The target is a cupin-superfamily mannose-6-phosphate isomerase from Bacteroidota, possibly a single domain of it: MVEINNALEIIENLPPDNIMNQKVSFLTGDENASLFIIELNYNQSLPPHYHTKDIEIYYILSGQGTITTKFYSQEKNTDQLSQPVKKGDSFTIHPFQIHQISNQYSETLQILALAPSSHNGTDRHFAEL

The starting binder is a 117-residue nanobody: DVQLVESGGGVVQPGGSLRLSCVASGYNIRHYDMGWYRQAPGKEREKVAHINVLWFTGYADSAKGRFTISRDESKNTVYLQMNSLRPEDTAAYYCRAEYNVQQVSYWGQGTLVTVSS

The two are predicted to dock like this:
Amino acid sequence: MVEINNALEIIENLPPDNIMNQKVSFLTGDENASLFIIELNYNQSLPPHYHTKDIEIYYILSGQGTITTKFYSQEKNTDQLSQPVKKGDSFTIHPFQIHQISNQYSETLQILALAPSSHNGTDRHFAEL
Amino acid sequence: DVQLVESGGGVVQPGGSLRLSCVASGYNIRHYDMGWYRQAPGKEREKVAHINVLWFTGYADSAKGRFTISRDESKNTVYLQMNSLRPEDTAAYYCRAEYNVQQVSYWGQGTLVTVSS
Repeated sequence: MVEINNALEIIENLPPDNIMNQKVSFLTGDENASLFIIELNYNQSLPPHYHTKDIEIYYILSGQGTITTKFYSQEKNTDQLSQPVKKGDSFTIHPFQIHQISNQYSETLQILALAPSSHNGTDRHFAEL
Repeated sequence: DVQLVESGGGVVQPGGSLRLSCVASGYNIRHYDMGWYRQAPGKEREKVAHINVLWFTGYADSAKGRFTISRDESKNTVYLQMNSLRPEDTAAYYCRAEYNVQQVSYWGQGTLVTVSS
């Protein structure tokens, strides 16, 4: 038997939180690969960060937004790139890519994110874009 | 058989610091957002800090700059570092495992913090 979780039902039914503006939920997986749903409303973004090992995969479930990236380097300032994303798009974040997903549109942005659990702890490094 | 156990409360002078701990058993905190709440005598319980499953944090205005929430998944523990304590921080402090995929939450029994001269 497998445990089946519906991302849309879960995120829709999460209670509001006055302190945290974005909704996030774990959906399924283990320490090797975990799947999350993230919901960003108008003018919301995740803090920019990078990882040193393994990839992270994003899939845009609904809405549209912007993925902003910059290669991390201690030795030099690298170029920042912003790319539009929309429903149905998918992309990979590679080690040392500083990344930030953001929503500048009134429609809610919903994202599926797949990564090892270390990316949400010991291998998550906050950085400025 | 699910429990949250807080510790680290006590009596401290204004300007002092305390570190609260919340140890979970019977489930894995990695699947939950975690929060700290407090309730002063005669007041409603209020949320002071939140850490989500992606380790992003948020704070009530009354706590910003003074309190820090953190988690250690290897110890199944959530912390609240409280600095620059004031008499108005006097309250019972509760940790909470916020809702998960099954929309279940859990509360600790609380730990008392008293800030007085």

The site spans strands, loops and a little helix. The binder's CDR2 lies against a largely hydrophobic surface that includes target Met20, Val24, Phe36, Ile38 and Leu46. CDR1 touches target Phe26, CDR3 reaches the target's N-terminal stretch, and framework Lys47 forms a salt bridge with target Asp17. Numbering is sequential along each chain, not by an antibody scheme. All structures and outcomes here are computed, and none comes from an assay.

## Trial 1: Asn52Tyr/Phe56Glu

Asn52Tyr/Phe56Glu is strongly disfavored by the calculation. Binder Asn52 sits against target Met20, and Phe56 against target Leu46, Pro47 and Phe126. The variant cannot be placed reliably, so its contacts are unknown. Either added bulk or a charge among nonpolar groups could be responsible.

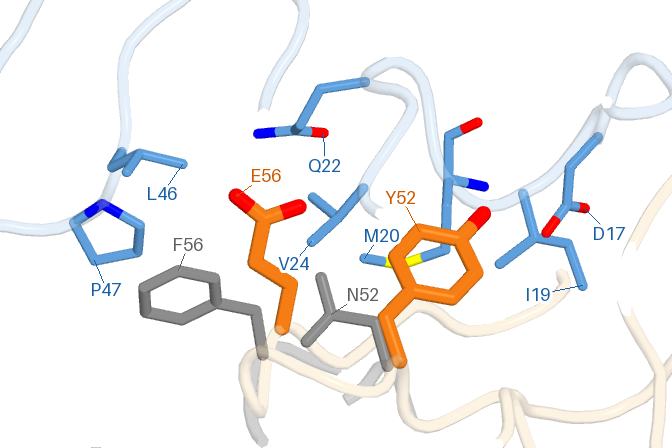
Asn52Tyr/Phe56Glu laid onto the earlier pose near target Met20, Leu46 and Pro47, with old side chains gray, new ones orange and target residues blue. Here and below, any dashes link polar atoms that lie close in one sampled model; the description keeps to bonds found in a majority of the models.

## Trial 2: Phe56Met

Phe56Met is predicted to be tolerated, without a gain. Methionine keeps target Leu46 and Pro47 but gives up Phe126, so a flexible hydrophobe seems able to stand in for the ring. The starting design remains the running best.

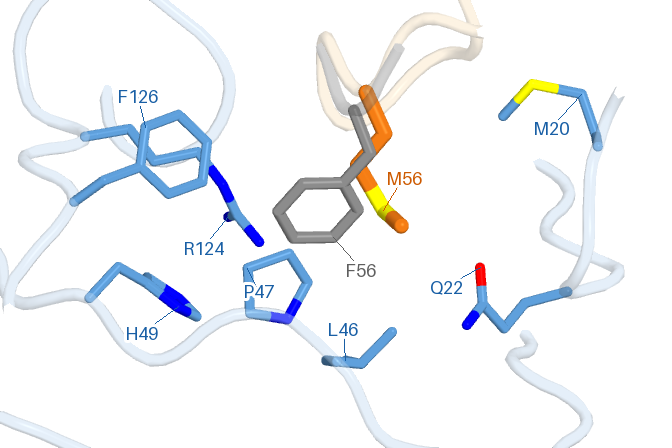
Phe56Met with target Leu46, Pro47 and Phe126.

## Trial 3: Tyr59Phe/Tyr99Lys

Tyr59Phe/Tyr99Lys comes out about level and is not kept. Either ring at binder position 59 only grazes target Ile19. In CDR3, Tyr99 rests on target Pro15, whereas lysine finds no lasting partner, suggesting that this contact is worth little.

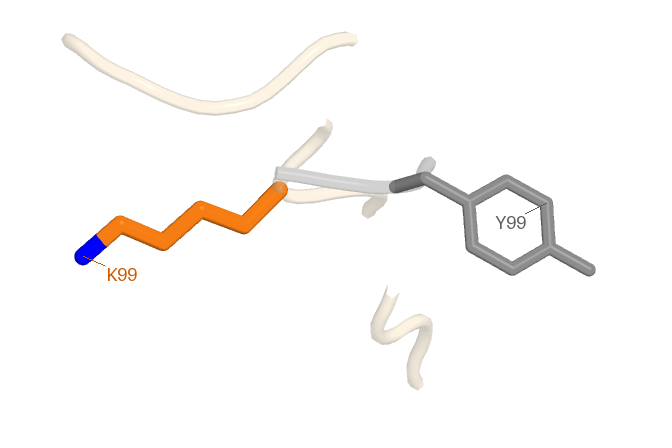
Tyr99Lys, with the old binder laid onto the new pose and no target residue close enough to draw.

## Trial 4: Leu54Thr

Leu54Thr ranks lower than the running best. Threonine retains target Val24, Phe36 and Asn120 and the backbone hydrogen bond to target Arg124, but no longer reaches Ile38. A smaller, partly polar side chain probably suits this greasy patch less well.

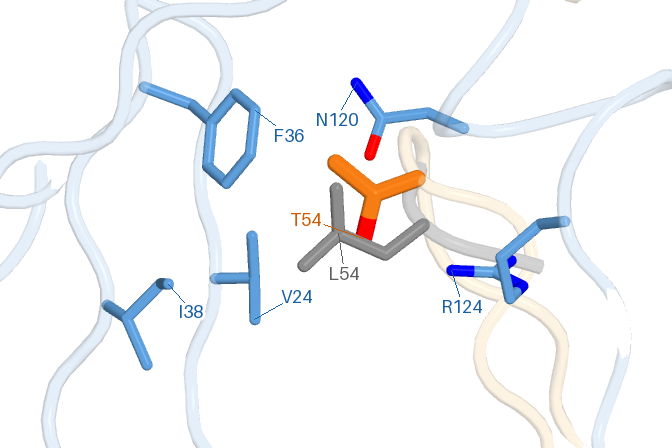
Leu54Thr with target Val24, Phe36 and Ile38.

## Trial 5: Gly58Lys

Gly58Lys is expected to reduce affinity. Binder Gly58 just brushes target Ile19 and Met20, and lysine lies against both. The extra contact does not pay, perhaps because there is little room for a side chain.

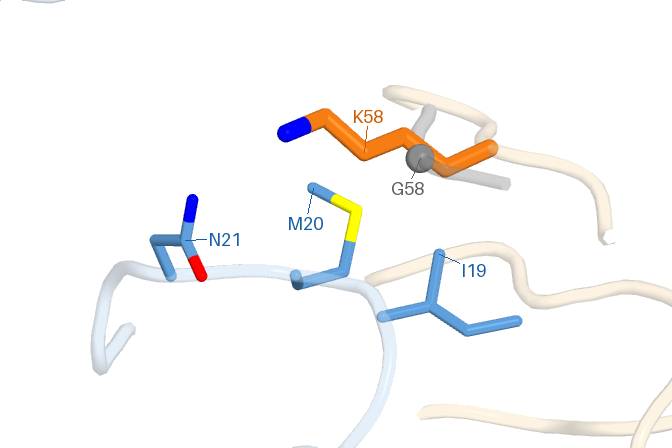
Gly58Lys beside target Ile19 and Met20.

## Trial 6: Gly58Ser

Gly58Ser comes out behind in the prediction. Serine contacts target Ile19, while binder His50 loses its hydrogen bond to target Asp17. Since even a small side chain costs something, glycine's compactness or backbone freedom may matter here.

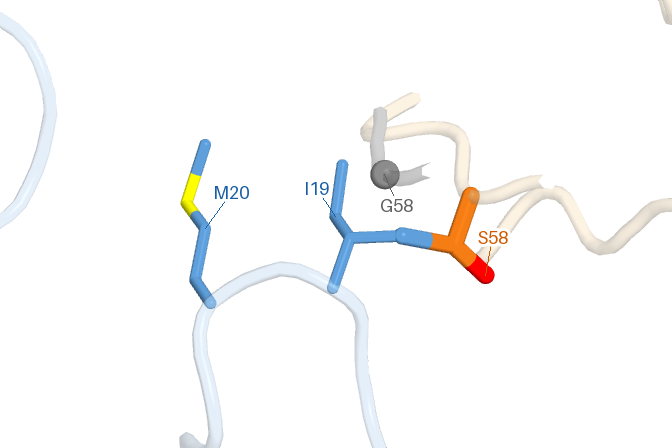
Gly58Ser beside target Ile19 and Met20.

## Trial 7: Leu54Ile/Asn100Thr

Leu54Ile/Asn100Thr is favored by the calculation and becomes the running best. Binder Asn100 has no steady partner, but threonine sits against target Leu14 and hydrogen-bonds to Ser25, a good match for its methyl and hydroxyl. Binder His31 and Gln103 also gain hydrogen bonds, to target Ser34 and the Asn13 backbone, although His50 loses its own.

Ile54 drops target Ile38 just as Thr54 does, so threonine's polarity may better explain trial 4. Neither of the present swaps can be credited alone.

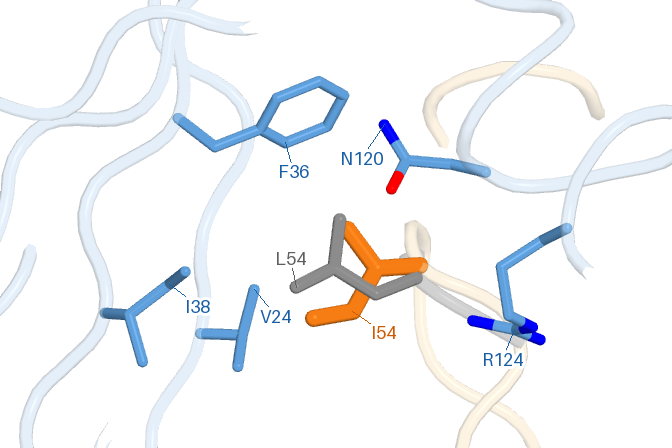
Leu54Ile with target Val24, Phe36 and Ile38.

## Trial 8: Gly58Phe/Tyr59Gly

Gly58Phe/Tyr59Gly is predicted to be severely damaging. The new ring meets target Ile19 and Met20, while binder His50 and Asn52 lose their respective contacts with those residues. Position 59 still only skims target Ile19. Crowding at 58 fits the earlier swaps, though removing Tyr59 could also unsettle the nanobody.

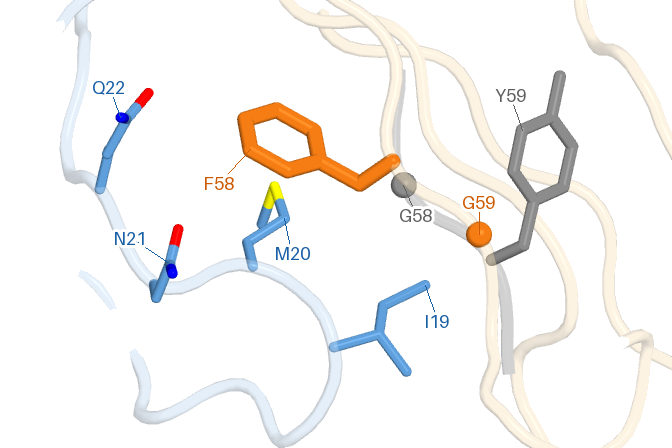
Gly58Phe/Tyr59Gly near target Ile19 and Met20.

## Trial 9: Gln102Val

Gln102Val leaves the ranking essentially unchanged and is not carried forward. Binder Gln102 hydrogen-bonds to target Glu3, whereas valine makes no consistent contact. That bond appears dispensable, as polar contacts competing with water often are.

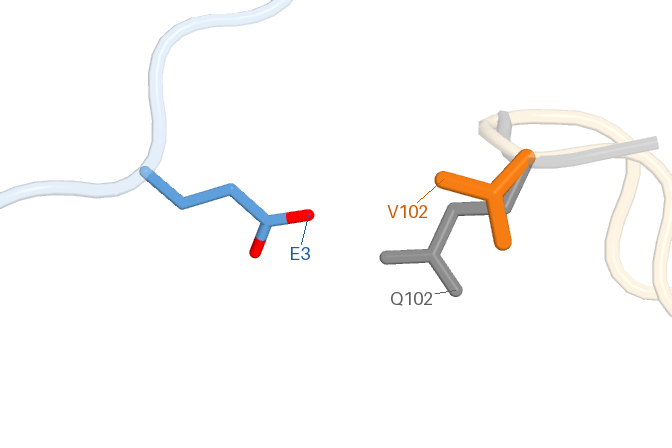
Gln102Val near target Glu3.

## Trial 10: His31Pro/Trp55Phe

His31Pro/Trp55Phe ranks higher, and both swaps enter the running best. In CDR1, proline stays on target Phe26 without histidine's hydrogen bond to Ser34. Phe55 lies along target Asn120, Gly121 and Arg124, giving up the hydrogen bonds that Trp55 makes with Asn120 and Arg124. The contacts do not explain the gain; a stiffer CDR1 or a better-fitting ring might.

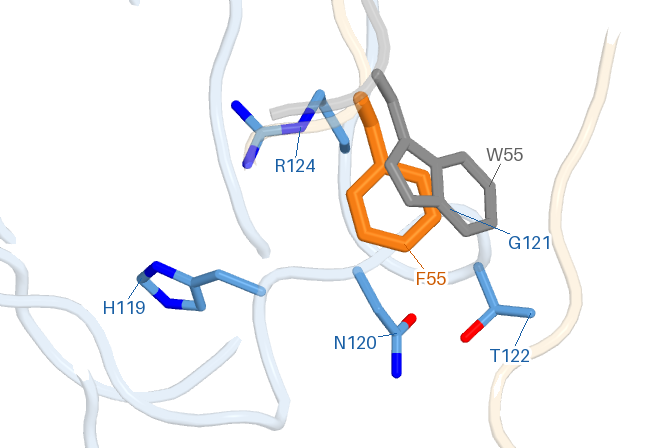
Trp55Phe with target Asn120, Gly121 and Arg124.

## Trial 11: Phe56Met

On this background, Phe56Met is expected to enhance affinity and joins the running best. Methionine keeps target Leu46 and Pro47 and trades His49 for Gln22. Binder Asn52 picks up target Val24 and binder Val101 picks up target Leu27, though Ile54 loses its backbone hydrogen bond. The same swap is neutral in trial 2, so its value apparently depends on the intervening changes.

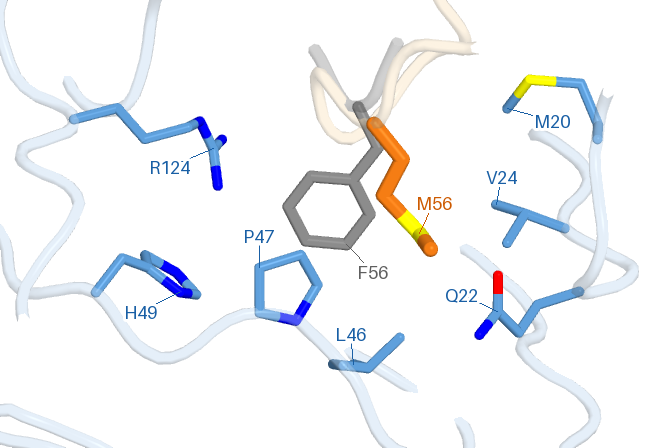
Phe56Met with target Gln22, Leu46, Pro47 and His49.

## Trial 12: Tyr99Ile/Thr100Trp

Tyr99Ile/Thr100Trp is disfavored by the calculation. In the running best, binder Tyr99 now hydrogen-bonds to target Glu3 and leans on Phe26; isoleucine keeps only a faint touch on Phe26. Trp100 covers target Leu14, Pro15 and Ser25 but lacks threonine's hydrogen bond. Added bulk seemingly cannot replace these specific pairings.

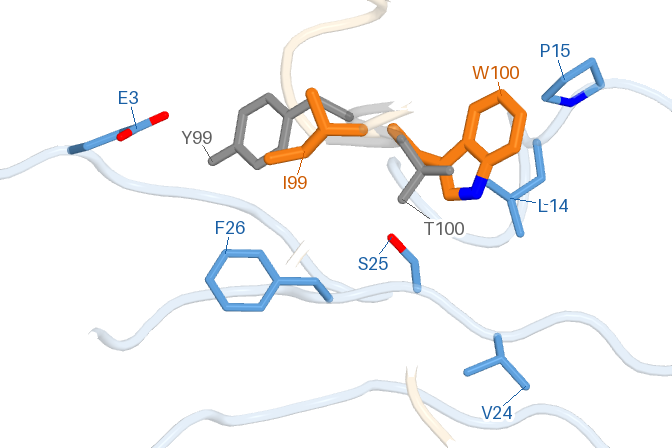
Tyr99Ile/Thr100Trp with target Glu3, Leu14, Ser25 and Phe26.

## Trial 13: Thr100Ile/Gln102Tyr

Thr100Ile/Gln102Tyr comes out far behind in the prediction. Isoleucine keeps target Leu14 but has no hydroxyl for Ser25. Tyr102 packs and hydrogen-bonds with target Glu3, which Gln102 by now hardly reaches, while binder Tyr99 and Val101 both leave target Phe26. Either swap could be displacing CDR3.

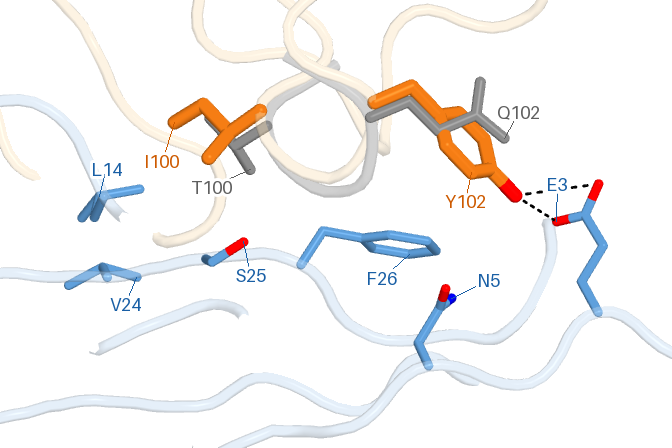
Thr100Ile/Gln102Tyr with target Glu3, Leu14 and Ser25.

## Trial 14: Phe55Tyr/Thr100Val

Phe55Tyr/Thr100Val ranks much lower. Tyr55 preserves the ring's contacts and adds a hydrogen bond to the backbone of target Gly121. Valine, nearly threonine's shape, holds target Leu14 but loses the bond to Ser25. That loss, shared with the previous two trials, is the likelier cause, though it is not isolated.

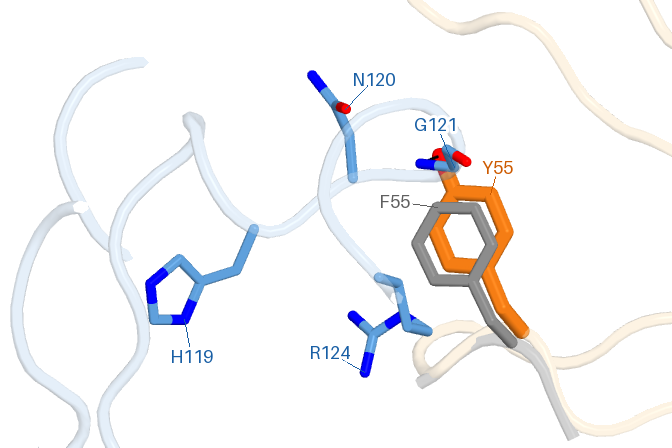
Phe55Tyr with target Asn120, Gly121 and Arg124.

## Trial 15: Tyr99Arg

Tyr99Arg is expected to reduce affinity sharply. Arginine turns the hydrogen bond with target Glu3 into a salt bridge but abandons Phe26, and binder Thr100 comes away from target Leu14 and Ser25. The tyrosine ring probably helps seat this loop. Lysine is tolerated in trial 3, but that design has neither Thr100 nor these Tyr99 contacts to lose.

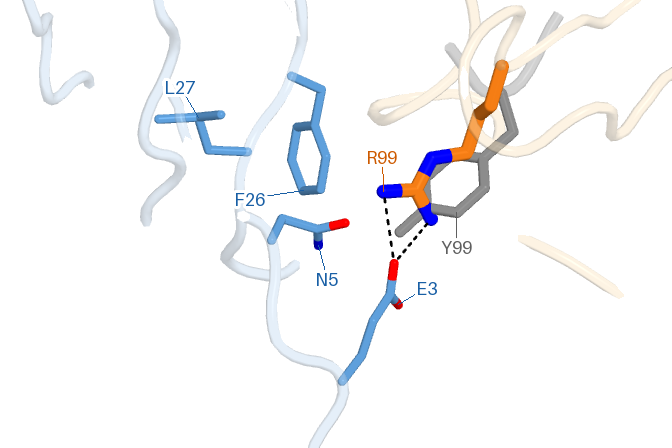
Tyr99Arg with target Glu3 and Phe26.

## Trial 16: Pro31Asp/Tyr99Ser

The calculation heavily disfavors Pro31Asp/Tyr99Ser. Aspartate scarcely meets target Phe26, where proline fits against it, and serine holds neither Phe26 nor Glu3. Both swaps take nonpolar surface away from the same target ring, a plausible reason for the drop.

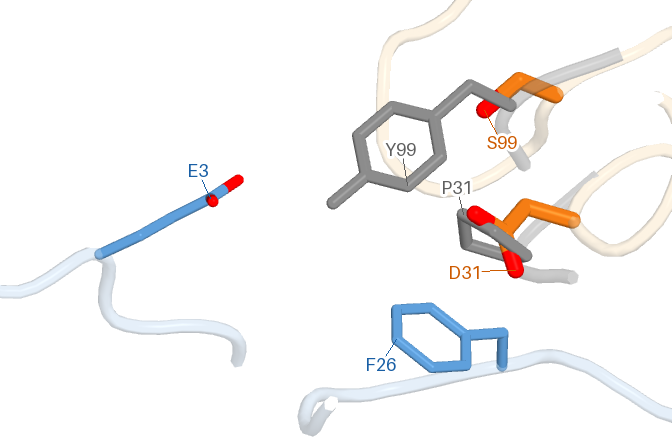
Pro31Asp/Tyr99Ser near target Glu3 and Phe26.

## The final design

The overall best comes from trial 11 and carries His31Pro/Leu54Ile/Trp55Phe/Phe56Met/Asn100Thr. It ranks far above the start, and its interface is predicted with confidence.

Its sequence is: DVQLVESGGGVVQPGGSLRLSCVASGYNIRPYDMGWYRQAPGKEREKVAHINVIFMTGYADSAKGRFTISRDESKNTVYLQMNSLRPEDTAAYYCRAEYTVQQVSYWGQGTLVTVSS

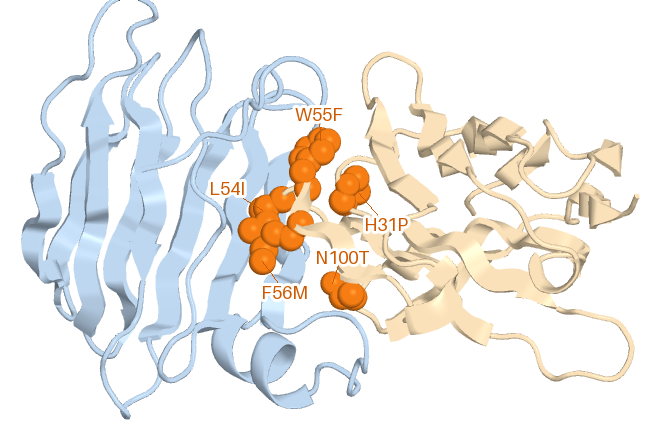
The final complex, target pale blue and binder pale orange, with side chains that differ from the start as orange spheres.

## What the target wants

The predictions favor a hydrophobic CDR2. Binder Val53 and Ile54 cover target Phe36, with Ile54 also reaching Val24, Ile38 and Leu46. Phe55 lays a ring along the target's Asn120 to Arg124 loop, and flexible Met56 sits on target Leu46 and Pro47. Beside them, binder Lys47, His50 and Asn52 hold target Asp17, Ile19 and Met20.

Target Phe26 is best served by nonpolar surface, here from binder Pro31, Val53, Tyr99 and Val101. In CDR3, the predictions favor side chains that both pack and hydrogen-bond: Tyr99 with target Phe26 and Glu3, and Thr100 with target Leu14 and Ser25.

They argue against a side chain at binder position 58, a small polar residue at 54, and replacing Tyr99 once it is seated. Less certainly, because those swaps come in pairs, they disfavor charge at 31 or 56, bulk at 52 and losing the hydroxyl at 100. An extra bond to target Glu3 does not make up for disturbed packing around target Phe26.